# Side-chain replacements in a minibinder against a Pyrobaculum syntaxin domain protein

The target was a syntaxin domain-containing protein from Pyrobaculum.

Target sequence: MCTTFLYLTGGSLVGDVSSIAYDAVKIAVEHVLGKIREGKKLSTEDVLVLYLGTIVSDLKEIRADIARLDHRIDETNKRIDDVVKSLSARIDETNKRIDDLAKRIDAVQTTLLEIQKLLLELVRHFGSAKPASQL

Starting minibinder: SPPPDEPDDVTEEQMAQYLVFIRRMIARLKARHARAGNPSPEAEAEYRRSLKSHQEALAALERRYARVRAQ

Modelled complex:
Amino acid sequence: MCTTFLYLTGGSLVGDVSSIAYDAVKIAVEHVLGKIREGKKLSTEDVLVLYLGTIVSDLKEIRADIARLDHRIDETNKRIDDVVKSLSARIDETNKRIDDLAKRIDAVQTTLLEIQKLLLELVRHFGSAKPASQL
Amino acid sequence: SPPPDEPDDVTEEQMAQYLVFIRRMIARLKARHARAGNPSPEAEAEYRRSLKSHQEALAALERRYARVRAQ
Repeated sequence: MCTTFLYLTGGSLVGDVSSIAYDAVKIAVEHVLGKIREGKKLSTEDVLVLYLGTIVSDLKEIRADIARLDHRIDETNKRIDDVVKSLSARIDETNKRIDDLAKRIDAVQTTLLEIQKLLLELVRHFGSAKPASQL
Repeated sequence: SPPPDEPDDVTEEQMAQYLVFIRRMIARLKARHARAGNPSPEAEAEYRRSLKSHQEALAALERRYARVRAQ
């Protein structure tokens, strides 16, 4: 049970040290608390155990903070991935619109060539027909 | 000569020091619990057990300290 919780709280940074050391310090602190409840005088070692208990508690809080930051980083990475996907879809849509415009420009160019042919036929018709100037 | 003793007699100054340590540990247990968000049932049970143990030691020491100061 404690081993699994240790792996959930840390990367490889402090994984192994805190499990055994934390349990040992916790047991020693509970023993010293018992001596206090019974009204017994504490030795120098007992006072050091209480002080170590505060340090170990602080370290455990820091590890919890690191785990929360890791989660926030993961959430931020997911948001970045979503933005990348959305921008890629918008780029694909823009490329499709560019392709459509290119096809429409080709159609306009074809129409302009047809008009040019009709204008040349019209010029040849007037050049071969009787001029309208006689009137 | 008499035995070295009163090994069980905690001085007023030592009681004050021990009160500081226990109050500090209780404050840190509460702070850690407040930061946890949605703790597992196992973590909640451990918190409650540990807090109770510290609070019982604190209450015992506070009663003894109050009696010493009243005399």

All structures and binding effects here were predicted by evaluating computer-modelled interfaces, and none was measured.

## The target's Lys60 and Leu33 regions

The first step put leucine in place of Arg24 and alanine in place of Arg32, both on the binder's first helix. Arg24 had rested on the target's Thr54, and Arg32 against its like-charged Lys60. Once both replacements were introduced, the design was predicted to be neither a tighter nor a weaker binder.

Leu24 found no lasting partner, Ala32 only grazed the target's Glu61, and the binder's Arg28 gained a hydrogen bond to target Thr54. Relief from charge repulsion may have offset the lost packing. The starting design remained the parent, meaning the best design so far, from which each variant was made and against which it was judged.

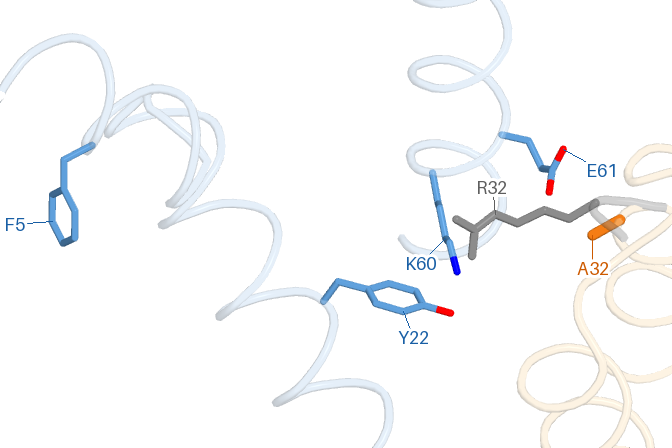
Alanine (new side chain, orange) in place of the binder's Arg32 (old side chain, gray), with target residues including Lys60 and Glu61 in blue. Dashes in these pictures mark polar contacts in a single prediction; the text follows the consensus of the predictions, so the two can differ.

Next came glutamine in place of Ala60, a residue on the binder's second helix that lightly brushed the target's Arg37. When this was introduced into the parent, predicted binding declined. The variant could not be placed reliably on the target, so there were no new contacts to read. Possibly the longer side chain lacked room. Ala60 stayed.

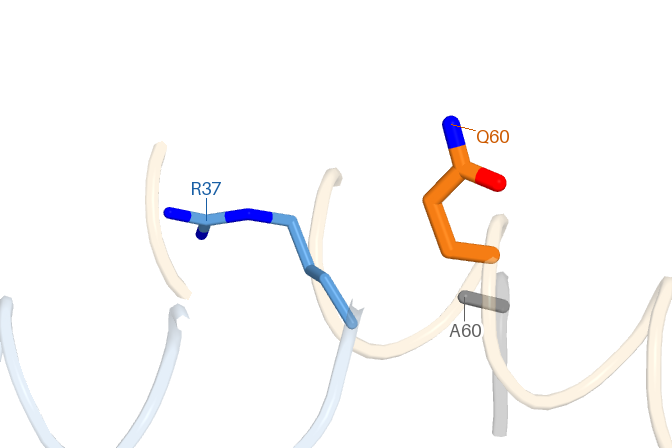
Glutamine in place of the binder's Ala60, beside the target's Arg37.

About one helical turn away, valine went in place of the binder's Ala57, which had sat against the target's Leu33. One would expect this variant to bind more weakly than the parent. It too lacked a trustworthy bound model. Valine branches close to the backbone and suits helices less well than alanine, so crowding or a less stable helix could have been responsible. The alanine was kept.

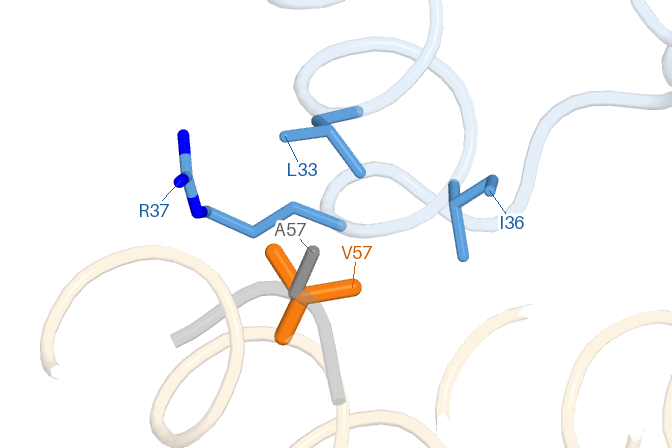
Valine in place of the binder's Ala57, with the target's Leu33, Ile36 and Arg37.

## The target's Leu42 loop and its flanking helices

Tyrosine was then tried in place of Gln14, a first-helix residue of the binder with no persistent target contact. Once it was introduced, the modelled binding became neither tighter nor weaker.

Tyr14 lay against the target's Val47. The binder's Val10 and Thr11 gained hydrogen bonds to the backbone of target Leu42, and its Arg32 formed a salt bridge with target Glu61. The contacts did not explain why these additions brought no benefit, and the parent stood.

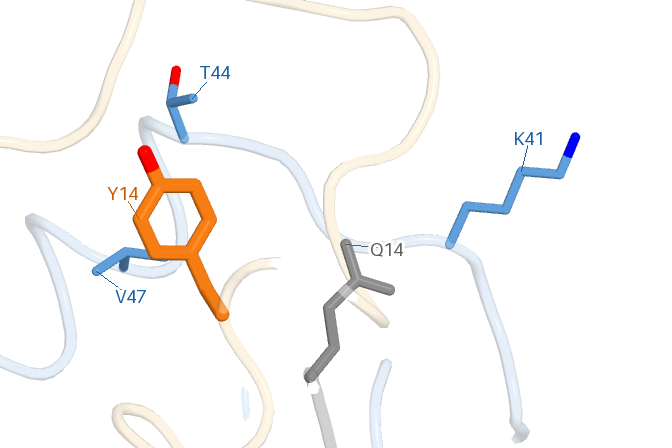
Tyrosine in place of the binder's Gln14, with the target's Lys41, Thr44 and Val47.

The following step put alanine in place of Arg28 on the binder's first helix and leucine in place of Ser53 on its second. Arg28 had formed a salt bridge with the target's Asp58, while Ser53 had hydrogen-bonded to its Glu30 and Arg37. When the pair was introduced into the parent, predicted binding improved greatly, and this variant became the parent.

Leu53 packed against the target's Glu30 and Leu33, whereas Ala28 scarcely reached its Ser57. The binder's Val10, Tyr18 and Arg32 gained contacts with target Leu42, Leu50 and Glu61 respectively, and its Arg64 let go of target Gly39. Covering the target's Leu33 with a nonpolar, helix-favoring side chain plausibly outweighed hydrogen bonds that had to compete with water. Neither replacement was tried alone, however, so the credit belonged to the pair.

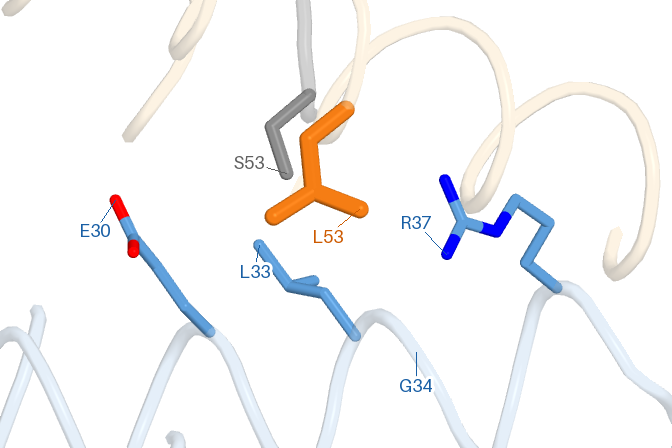
Leucine in place of the binder's Ser53, with the target's Glu30, Leu33, Gly34 and Arg37.

Methionine then went in place of Tyr18 on the binder's first helix, where the ring had touched the target's Leu42, Val47 and Leu50. One would expect the methionine variant to bind more tightly than the parent, and it was carried forward as the new parent.

Met18 kept those partners and also reached the target's Asp46. The binder's Asp9 gained a salt bridge to target Lys41 and a backbone hydrogen bond with target Leu42. Its Ile22 met target Leu50, though its Ala60 lost touch with target Arg37. A flexible nonpolar chain probably fitted this aliphatic patch better than a rigid ring, letting the neighboring loops settle together.

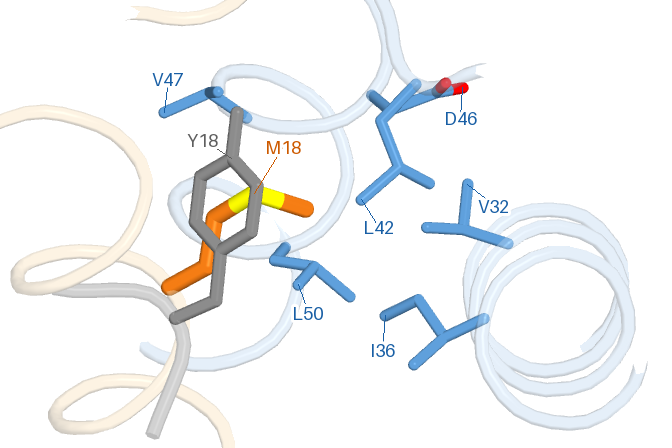
Methionine in place of the binder's Tyr18, with target residues including Leu42, Asp46, Val47 and Leu50.

## The helical faces around the target's Thr54 and Glu30

Tryptophan in place of the binder's Phe21 was combined with glycine in place of its Glu46. Phe21, on the first helix, had lain across the target's Leu50, Tyr51 and Thr54. Glu46, on the second, had paired with target Lys26 while sitting near the like-charged Glu30. Once both were introduced, the binder's predicted affinity was about the same, so neither was kept.

Trp21 extended the old packing to the target's Val47, but the binder's Met18 lost target Leu42, and Gly46 made no stable contact. The larger ring seemed to redistribute packing more than add to it.

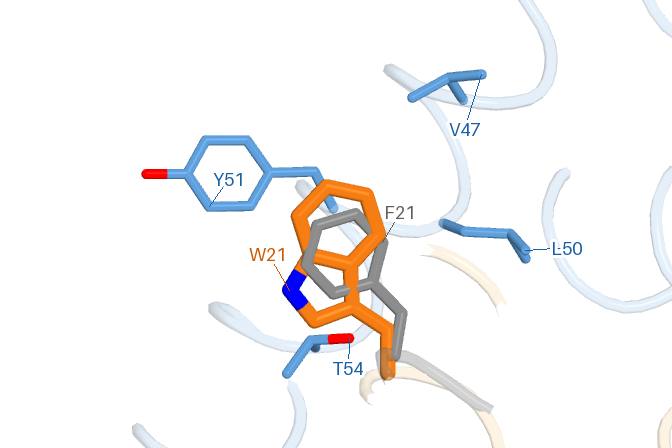
Tryptophan in place of the binder's Phe21, with the target's Val47, Leu50, Tyr51 and Thr54.

Another step put histidine in place of the binder's Arg24 and tyrosine in place of its Glu46. In this parent, Arg24 touched target Thr54 and formed a salt bridge with target Asp58, while Glu46 paired with target Lys26. When these were introduced, computed binding held steady, and the parent was retained.

His24 touched both of the arginine's partners and hydrogen-bonded to target Asp58. Tyr46 leaned on target Lys26 and hydrogen-bonded to target Glu30. Exchanging salt bridges for hydrogen bonds and packing appeared to be an even trade.

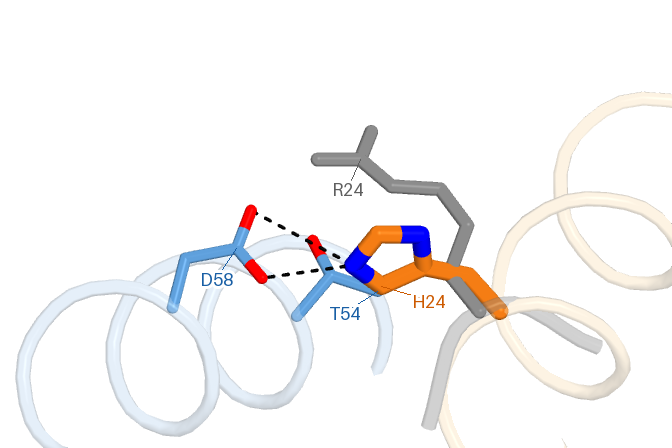
Histidine in place of the binder's Arg24, with the target's Thr54 and Asp58.

Methionine in place of the binder's Phe21 came together with arginine in place of its Ala28. The ring had covered the target's Leu50, Tyr51 and Thr54, and the alanine had just skimmed its Ser57 and Glu61. One would expect this variant to bind about as tightly as the parent, which stayed.

Met21 held the same partners, and Arg28 recovered its salt bridge to target Asp58. That arginine returned at no evident cost hinted that Leu53 had supplied the earlier gain, although the accompanying replacement left this uncertain.

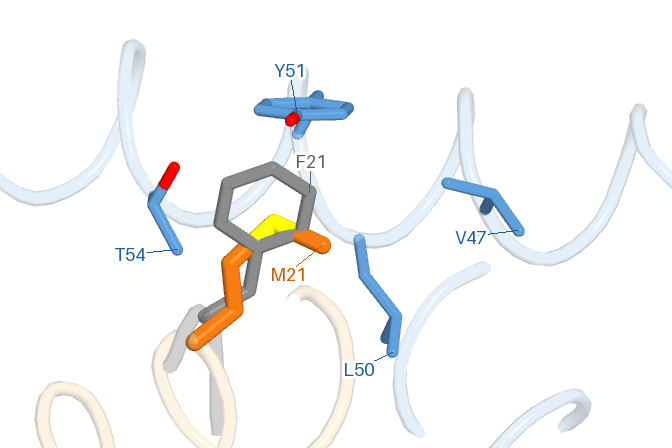
Methionine in place of the binder's Phe21, with the target's Val47, Leu50, Tyr51 and Thr54.

On the binder's second helix, tyrosine went in place of Ser50, which had made only glancing contact with the target's Glu30. Once it was in, the design was predicted to be no tighter and no weaker a binder. Tyr50 rested on the target's Lys26 and Glu30, but such flexible, charged side chains probably offered a ring little hydrophobic burial. The serine remained.

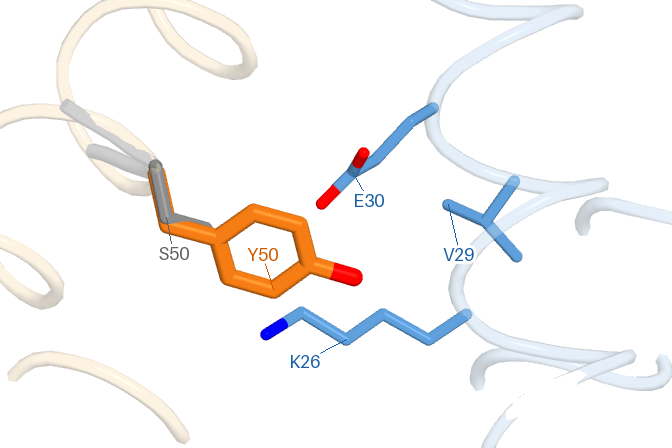
Tyrosine in place of the binder's Ser50, with the target's Lys26, Val29 and Glu30.

## Around the target's Gly39 and Gly53

In the binder's N-terminal loop, methionine was tried in place of Glu6, which had shared a backbone hydrogen bond with the target's Gly39 and touched its Lys41. When this entered the parent, modelled binding held steady. Met6 had no enduring contact with the target, suggesting that the original contacts contributed little. It was not adopted.

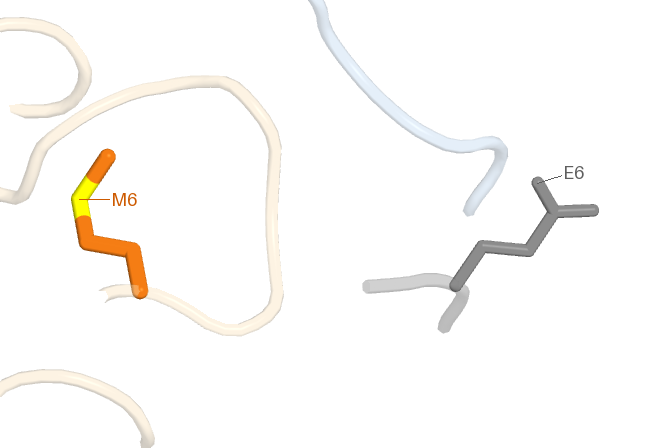
Methionine in place of the binder's Glu6, with the old binder overlaid on the new pose and no target residue near enough to draw.

The next step put methionine in place of Arg24 and arginine in place of Met25 on the binder's first helix. Arg24 had engaged the target's Thr54 and Asp58, and Met25 had nestled among its Val29, Leu50, Gly53 and Thr54. One would expect the variant to bind just about as tightly as the parent, so it was set aside.

Met24 kept only target Thr54. Arg25 still packed against the target's Val29 and Thr54, and hydrogen-bonded to its Ser57 and the backbone of its Gly53. Arginine's aliphatic stem may have stood in for methionine while its charged tip found polar partners.

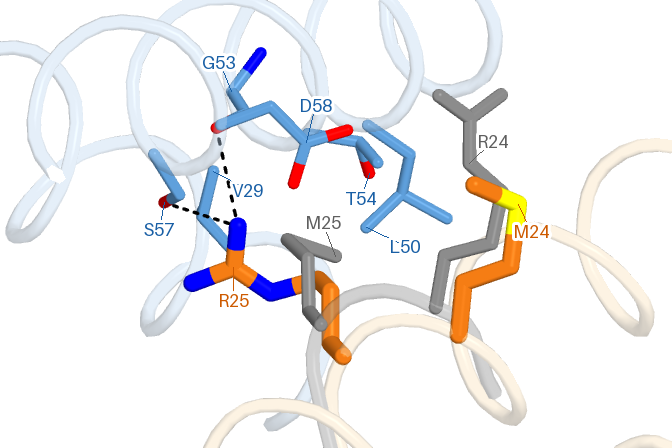
Arginine in place of the binder's Met25 and methionine in place of its Arg24, with target residues including Val29, Gly53, Thr54, Ser57 and Asp58.

Glycine then went in place of Arg64, late in the binder's second helix. The arginine had hydrogen-bonded to the backbone of the target's Ile36 and Lys40 and lain against its Gly39 and Leu42. Once the side chain was removed, predicted binding was neither stronger nor weaker.

Gly64 held none of these contacts, and the binder's Asp8 and Asp9 lost hydrogen bonds to target Leu42. Water may have satisfied these polar groups nearly as well. The parent was unchanged.

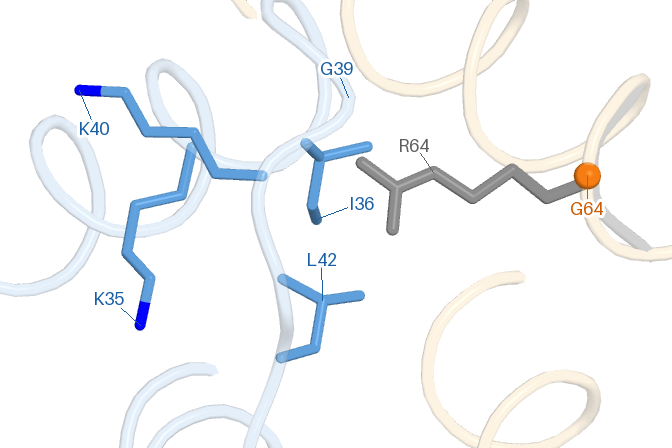
Glycine in place of the binder's Arg64, with target residues including Ile36, Gly39, Lys40 and Leu42.

Glutamate in place of the binder's loop residue Asp5 was paired with alanine in place of its Arg24. Asp5 had hardly reached target Gly39, whereas Arg24 had contacted target Thr54 and Asp58. When both were introduced into the parent, computed binding stayed level, and neither was retained.

Glu5 had no regular partner and Ala24 only brushed target Thr54. As with the other replacements of Arg24, the salt bridge to target Asp58 appeared dispensable.

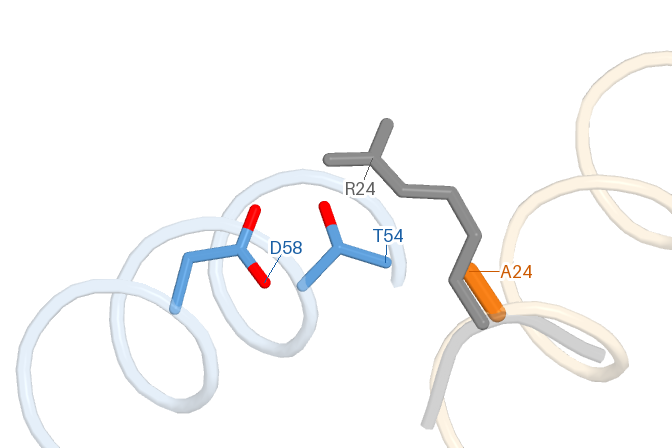
Alanine in place of the binder's Arg24, with the target's Thr54 and Asp58.

## The target's Tyr51 patch and the charged edges

Tryptophan in place of the binder's Phe21 was also tried with tyrosine in place of its Arg49. Phe21 had covered target Leu50, Tyr51 and Thr54, while Arg49, on the second helix, had paired with target Glu30 near the like-charged Lys26. One would expect this variant to match the parent in affinity, and it was not carried forward.

Trp21 again added target Val47 while the binder's Met18 lost target Leu42, and Tyr49 only grazed target Glu30. Losing an attraction and a repulsion together may have cancelled out.

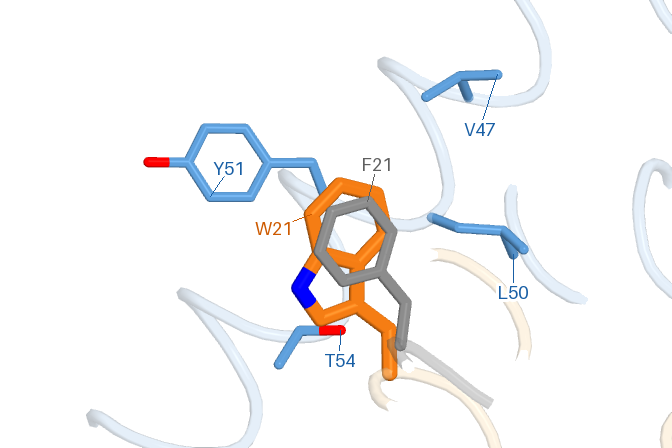
Tryptophan in place of the binder's Phe21, beside the target's Val47, Leu50, Tyr51 and Thr54.

Toward the end of the binder's first helix, tyrosine went in place of Arg35, which had formed a salt bridge with the target's Glu61 close to its Arg68. Once this was introduced, the design was predicted to be a far weaker binder, so Arg35 stayed.

No dependable bound arrangement emerged, leaving the cause open. The lost charge pair, a poorly accommodated ring, or both could have been responsible.

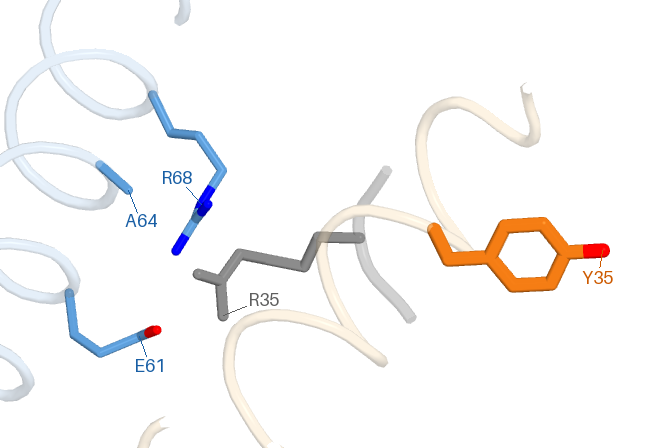
Tyrosine in place of the binder's Arg35, overlaid on the parent's pose, with the target's Glu61, Ala64 and Arg68.

Arginine was tried in place of the binder's Glu6, the loop residue that had touched target Gly39 and Lys41. When it was introduced into the parent, predicted binding held steady. Arg6 found no consistent partner, and the binder's Asp9 lost its salt bridge to target Lys41. Like methionine before it, arginine suggested that this position mattered little, and it was not kept.

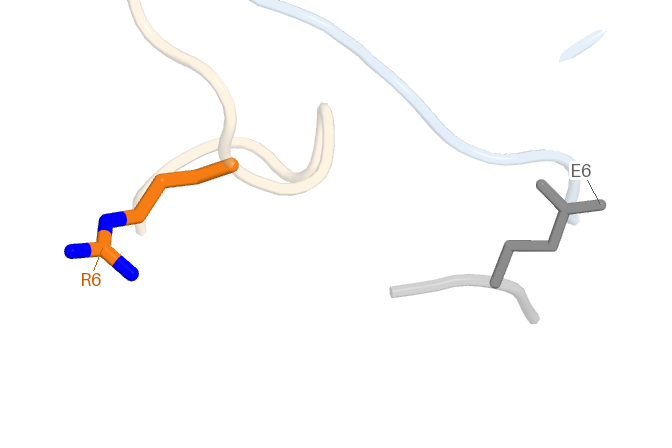
Arginine in place of the binder's Glu6, with the old binder overlaid on the new pose and no target residue near enough to draw.

## The whole interface

The best design overall carried methionine in place of Tyr18, alanine in place of Arg28 and leucine in place of Ser53. It was predicted to bind far more tightly than the starting design, with a confidently modelled interface.

Final sequence: SPPPDEPDDVTEEQMAQMLVFIRRMIAALKARHARAGNPSPEAEAEYRRSLKLHQEALAALERRYARVRAQ

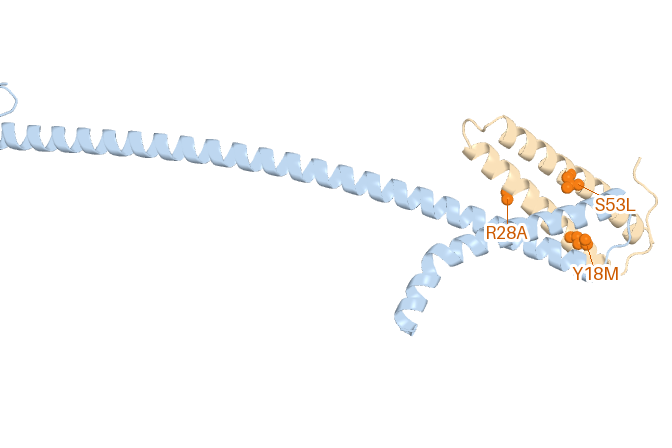
The final complex, with the target in pale blue, the binder in pale orange and the side chains that differ from the start as orange spheres.

The predictions favored nonpolar side chains fitted to the target's hydrophobic strip of Leu33, Ile36, Leu42, Val47 and Leu50. On the binder's first helix, that meant methionine over tyrosine at position 18, supported by Ile22. Phenylalanine, tryptophan or methionine served at 21, and a long side chain, methionine or arginine, at 25. On the second helix, they favored leucine at 53, which arrived together with Ala28, and small alanines at 57 and 60, with Leu61 alongside against target Ile36.

Among the binder's charged residues, the predictions supported keeping Arg35 opposite target Glu61, while positions 6, 24, 46, 49 and 64 were tolerant. Adding tyrosine at 14 or 50 made contacts without improving predicted affinity. The replacements to avoid were valine at 57, glutamine at 60 and, above all, tyrosine at 35.